# Shaping a nanobody against a bacterial transglutaminase domain

A lone cysteine sits on a strand of this target, among tyrosines, aliphatic side chains and a few charges. The protein is a transglutaminase N-terminal domain-containing protein from an unclassified Bradyrhizobium, and the sequence may cover just one domain.

Target: MIYDIRHVTTYEYENPVSFARCTLRLEPRSGGGQELISHHVEIRPRPAERNVRRDFFGALTESVVIEAAHRNLQIDSRSRVS

Starting nanobody: QVQLVESGGGLVQAGDSLRLACAASGITFSSYNMGWFRQAPGKEREYIARIDSAIEIEYYADSVKGRYTISRDNAKNTAYLQMNSLKPEDTANYYCAAGRDPKSPYSEKGYDYWGQGTQVTVSS

Structures and binding outcomes here are computed estimates, and none has been measured. Numbering runs sequentially along each chain, without an antibody scheme. Each mutant carries swaps in the nanobody and is compared with the template, the best design so far.

## 1. Positions 57 and 58

What happens when I57E and E58I exchange two CDR2 neighbours? Ile57 packs against target Tyr11 and Cys22. Glu58 lies against target Arg21, forming a salt bridge and a backbone hydrogen bond.

Result: The mutant falls far behind in the prediction, with no reliable pose. Burying a charge and removing a salt bridge could both contribute.

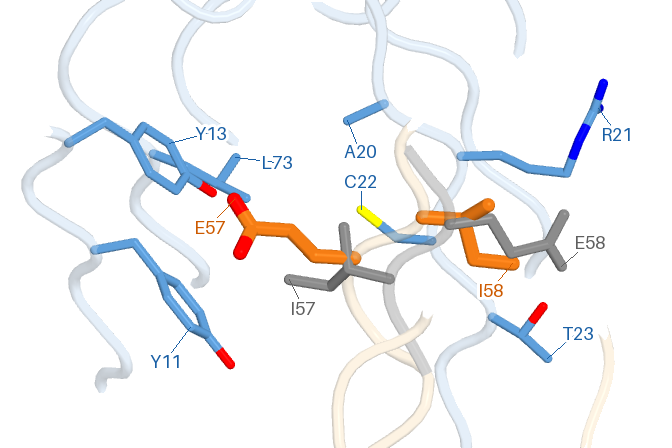
I57E and E58I laid onto the template's pose near target Tyr11, Arg21 and Cys22, with old side chains gray, new ones orange and target residues blue. Dashes in these pictures mark polar contacts in a single prediction; a bond that most other predictions lack is treated as absent in the text.

## 2. Position 57

How does I57F fare, putting a ring where isoleucine meets target Tyr11 and Cys22?

Result: The modelled interaction gets much weaker, and the nanobody cannot be placed confidently. Phenylalanine is still hydrophobic, so its bulk or shape is the likely problem.

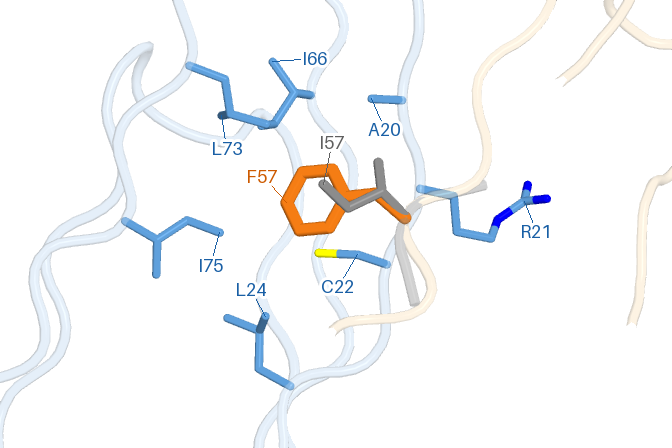
I57F near target Cys22, Leu73 and Ile75.

## 3. Positions 52 and 105

What do D52Q and P105E do together? Asp52 in CDR2 only grazes target Tyr11, while Pro105 in CDR3 rests on target Tyr13.

Result: The pair is predicted to impair binding, and the pose is uncertain. Glutamate may replace a rigid, nonpolar ring poorly, though either swap could be responsible.

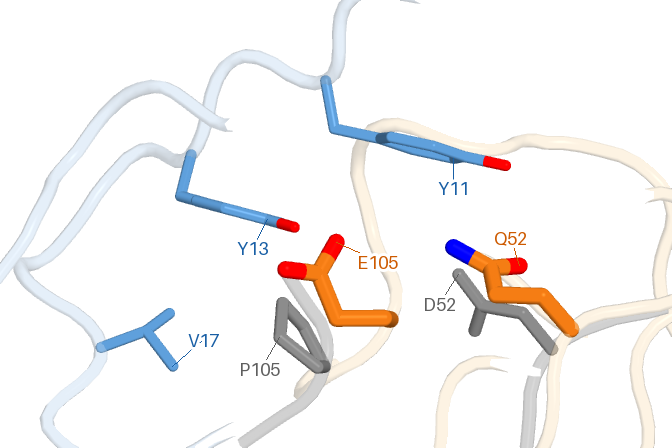
P105E and D52Q near target Tyr11, Tyr13 and Val17.

## 4. Positions 56 and 109

What follows from E56W with K109N? Glu56 has a backbone hydrogen bond to target Thr23 and a salt bridge to target Arg25. Lys109 makes no lasting contact.

Result: This mutant comes out behind in the prediction, without a dependable pose. Tryptophan cannot form the salt bridge, but its effect is not separated from that of K109N.

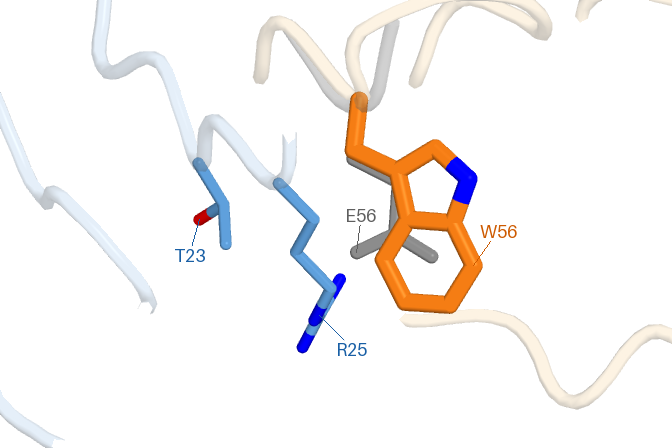
E56W beside target Thr23 and Arg25.

## 5. Position 104

How does S104D change things, given that Ser104 hydrogen-bonds to target Glu14?

Result: Predicted binding is about unchanged. Asp104 sits near the like charge of Glu14, while the nanobody's Asp101 no longer does. One repulsion may simply replace another.

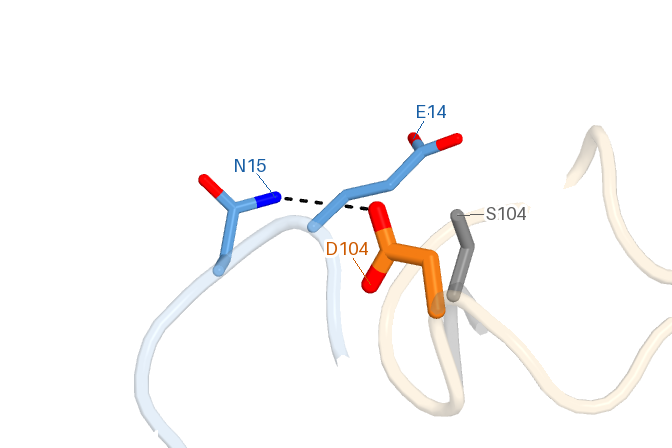
S104D beside target Glu14 and Asn15.

## 6. Positions 55 and 106

What is the effect of I55V plus Y106R? Ile55 contacts target Thr9 and Ile75. Tyr106 leans on target Val17 and hydrogen-bonds to the backbone of target Ser18.

Result: The modelled interaction gets weaker, and no convincing pose emerges. Shortening one side chain and charging the other could each cost nonpolar packing.

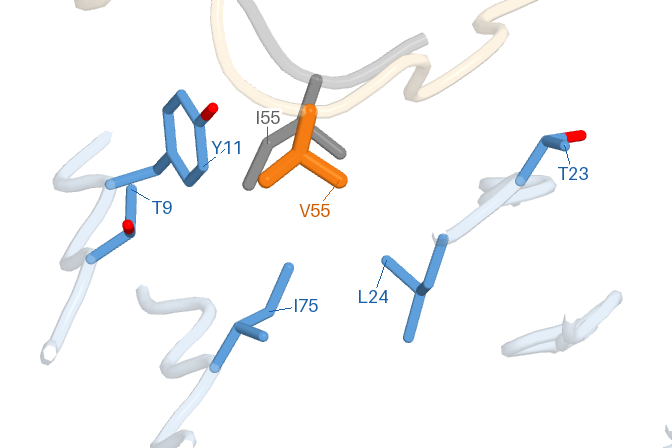
I55V near target Thr9, Tyr11 and Ile75.

## 7. Positions 58 and 104

Where do E58A and S104K lead? Glu58 pairs with target Arg21, and Ser104 with target Glu14.

Result: They are predicted to impair binding severely, leaving the pose unresolved. Lysine could in principle attract Glu14, but alanine gives up the salt bridge and most of the side chain available for packing. Their separate effects are unknown.

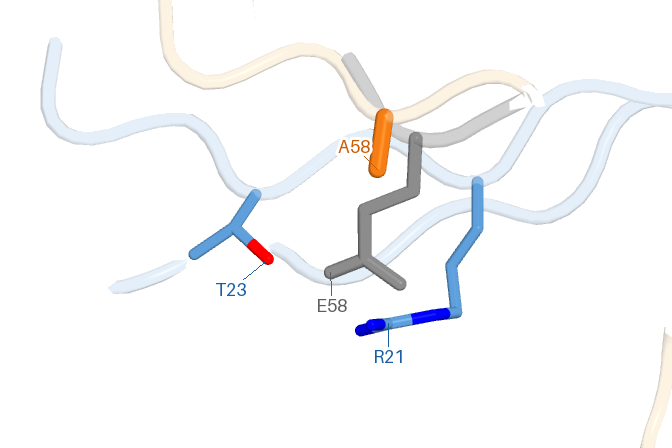
E58A beside target Arg21 and Thr23.

## 8. Position 58

What does E58L do alone, removing the charge that faces target Arg21?

Result: The mutant comes out behind in the prediction. Leu58 keeps the packing and backbone bond but loses the salt bridge, the likely cost. New packing of Glu56 on target Thr23 and Ile57 on target Leu73 does not compensate.

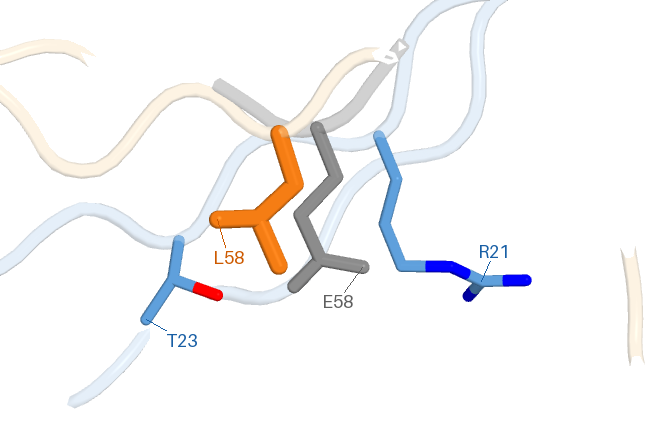
E58L beside target Arg21 and Thr23.

## 9. Positions 52 and 106

How do D52G and Y106I fare together? Asp52 brushes target Tyr11, and Tyr106 touches target Val17 and Ser18.

Result: The modelled interaction gets stronger, and both swaps enter the template. Gly52 has no steady contact, while Ile106 packs on Val17 without the bond to Ser18. Tyr59 gains a hydrogen bond to target His70, but Glu56 loses its bonds to target Thr23 and Arg25, and Glu58 its salt bridge. These contacts do not readily explain the gain, and neither swap can take sole credit.

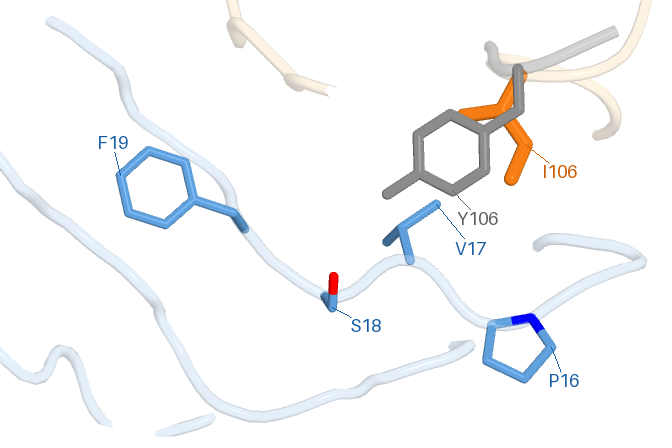
Y106I near target Pro16, Val17 and Ser18.

## 10. Positions 55 and 59

What comes of I55V with Y59F? Ile55 packs on target Thr9 and Ile75. Tyr59 hydrogen-bonds to target Tyr13 and His70, and also contacts target Val17, Phe19 and Ala20.

Result: In the prediction, this mutant lands far behind. Val55 only skims the surface, and Phe59 retains just the packing on Tyr13 and Ala20. Looser fit at both positions may outweigh the return of Glu58's salt bridge and Glu56's backbone bond.

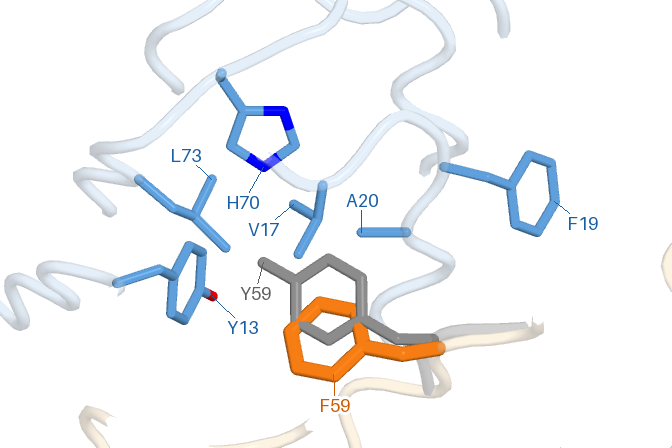
Y59F near target Tyr13, Val17, Ala20 and His70.

## 11. Positions 55 and 103

How does the interface respond to I55R and K103I? Ile55 sits against target Thr9 and Ile75, while Lys103 packs on target Glu14 and bonds to it backbone to backbone.

Result: The modelled interaction gets far weaker, with no trustworthy pose. Arginine brings charge to a largely nonpolar spot and isoleucine removes a positive charge beside an acid, so either may hurt.

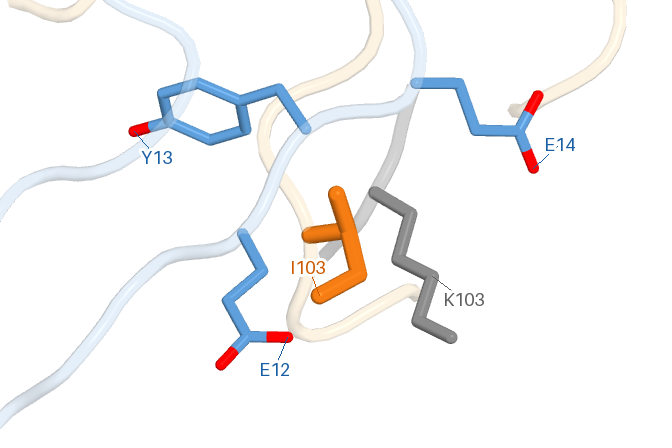
K103I laid onto the template's pose near target Glu12, Tyr13 and Glu14.

## 12. Position 57

What does I57L do where isoleucine meets target Tyr11, Cys22 and Leu73?

Result: The prediction is roughly level, and the template stays. Leu57 keeps the same partners, although Ile55 loses its packing on target Thr9. This spot seems to accept either aliphatic shape.

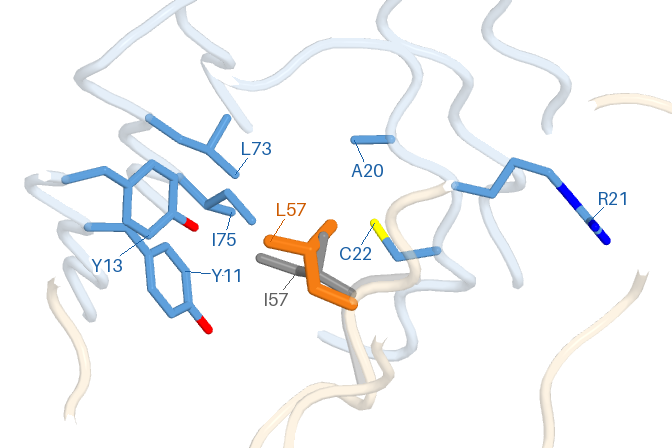
I57L among target Tyr11, Cys22 and Leu73.

## 13. Position 59

What about Y59L, which replaces the tyrosine bonded to target Tyr13 and His70 and packed around target Val17, Phe19 and Ala20?

Result: The swap is predicted to improve binding and joins the template. Leu59 packs on Val17 and Ala20, and framework Tyr60 gains a backbone hydrogen bond to Phe19. A smaller side chain may let the backbones approach, which a ring might hinder. The tyrosine's hydrogen bonds appear dispensable.

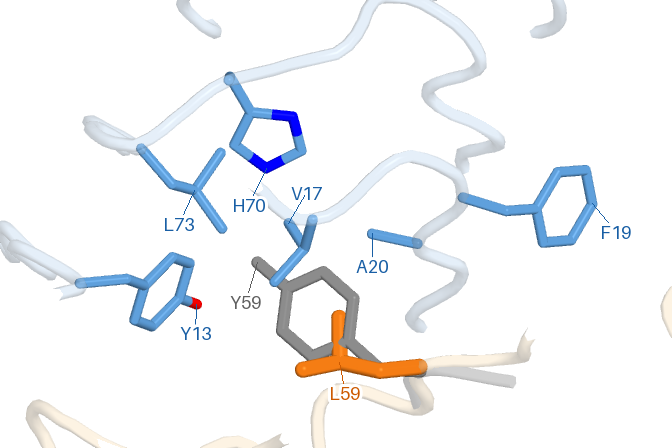
Y59L near target Val17, Phe19 and Ala20.

## 14. Position 107

What happens with S107Y, where serine only just reaches target Asn15?

Result: The modelled interaction gets weaker. Tyr107 packs on Asn15, but Ile106 stops doing so. The ring may displace a more useful contact.

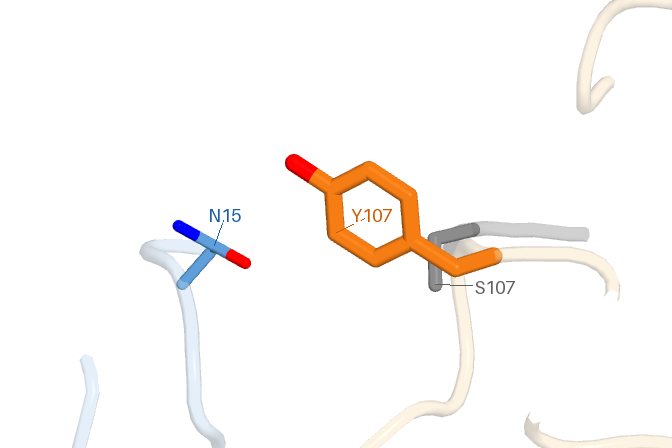
S107Y beside target Asn15.

## 15. Position 105

How does P105L fare in place of the proline resting on target Tyr13?

Result: It is predicted to impair binding greatly. Leu105 packs on target Tyr11 and Tyr13, and its backbone bonds to target Glu14. Glu56 regains its bonds and Leu59 shifts from target Val17 to Tyr13, but the backbone bonds of Tyr60 and Lys103 disappear. Proline probably holds CDR3 in a shape that supports them.

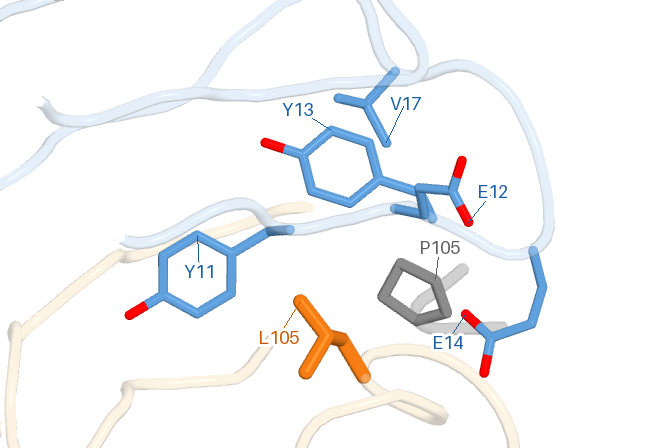
P105L near target Tyr11, Tyr13 and Glu14.

## 16. Positions 103 and 106

What results from K103Q with I106M? Lys103 packs on target Glu14 and shares a backbone bond with it, while Ile106 contacts target Asn15 and Val17.

Result: The pair comes out far behind in the prediction. Gln103 keeps the bond but not the packing, and Met106 keeps isoleucine's partners. Glu56 recovers its backbone bond, while Tyr60 loses its own to target Phe19. Lost charge or added flexibility could be responsible.

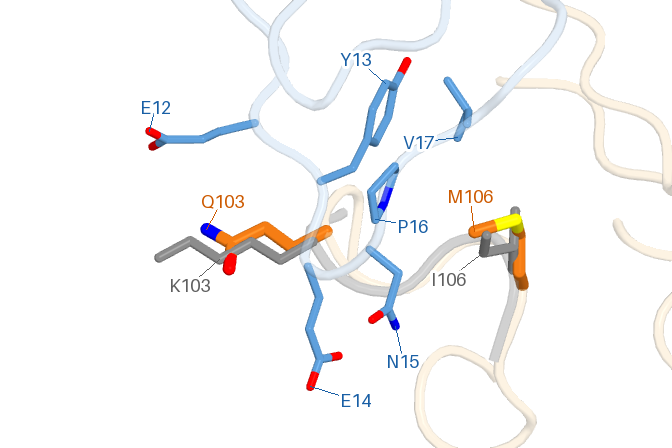
I106M and K103Q near target Glu14, Asn15 and Val17.

## What this target wants

The best design is mutant 13, carrying D52G, Y59L and Y106I. It comes out far ahead of the start in the prediction, with a moderately confident interface.

Final nanobody: QVQLVESGGGLVQAGDSLRLACAASGITFSSYNMGWFRQAPGKEREYIARIGSAIEIELYADSVKGRYTISRDNAKNTAYLQMNSLKPEDTANYYCAAGRDPKSPISEKGYDYWGQGTQVTVSS

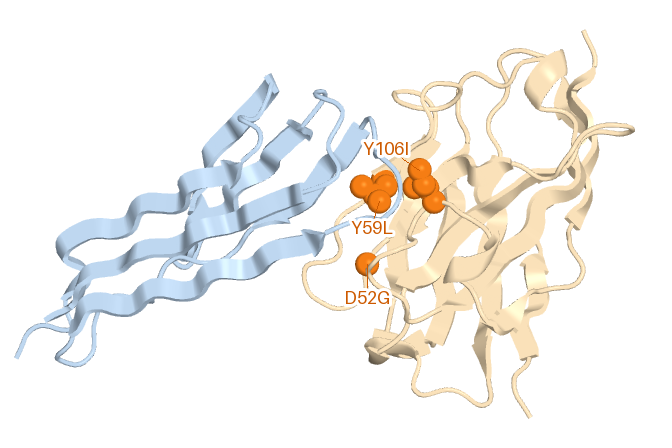
The final complex, with the target pale blue, the nanobody pale orange and side chains changed from the start as orange spheres.

In CDR2, the predictions favor medium-sized aliphatic side chains: isoleucine at 55 against target Thr9, Tyr11 and Ile75; isoleucine or leucine at 57 against target Tyr11, Cys22 and Leu73; and leucine at 59 against target Val17 and Ala20. Glutamate at 58 suits target Arg21, and its salt bridge is present in the final model. From the framework, Tyr60 and Lys65 pack on target Phe19, and Asp62 bonds to target Ser18.

In CDR3, they favor proline at 105 on target Tyr13 and, with less certainty, isoleucine at 106 on target Asn15 and Val17, introduced alongside glycine at 52. Lys103, Ser104 and Lys109 gather around target Glu14, although 104 also tolerates aspartate.

The predictions argue against the rings tried at 57 and 107, and against losing Glu58 or Pro105. Paired swaps also cast doubt on charging the nonpolar contacts, shortening Ile55 or replacing Lys103. Extra contacts are not enough when the backbone bonds to target Glu14 and Phe19 are lost.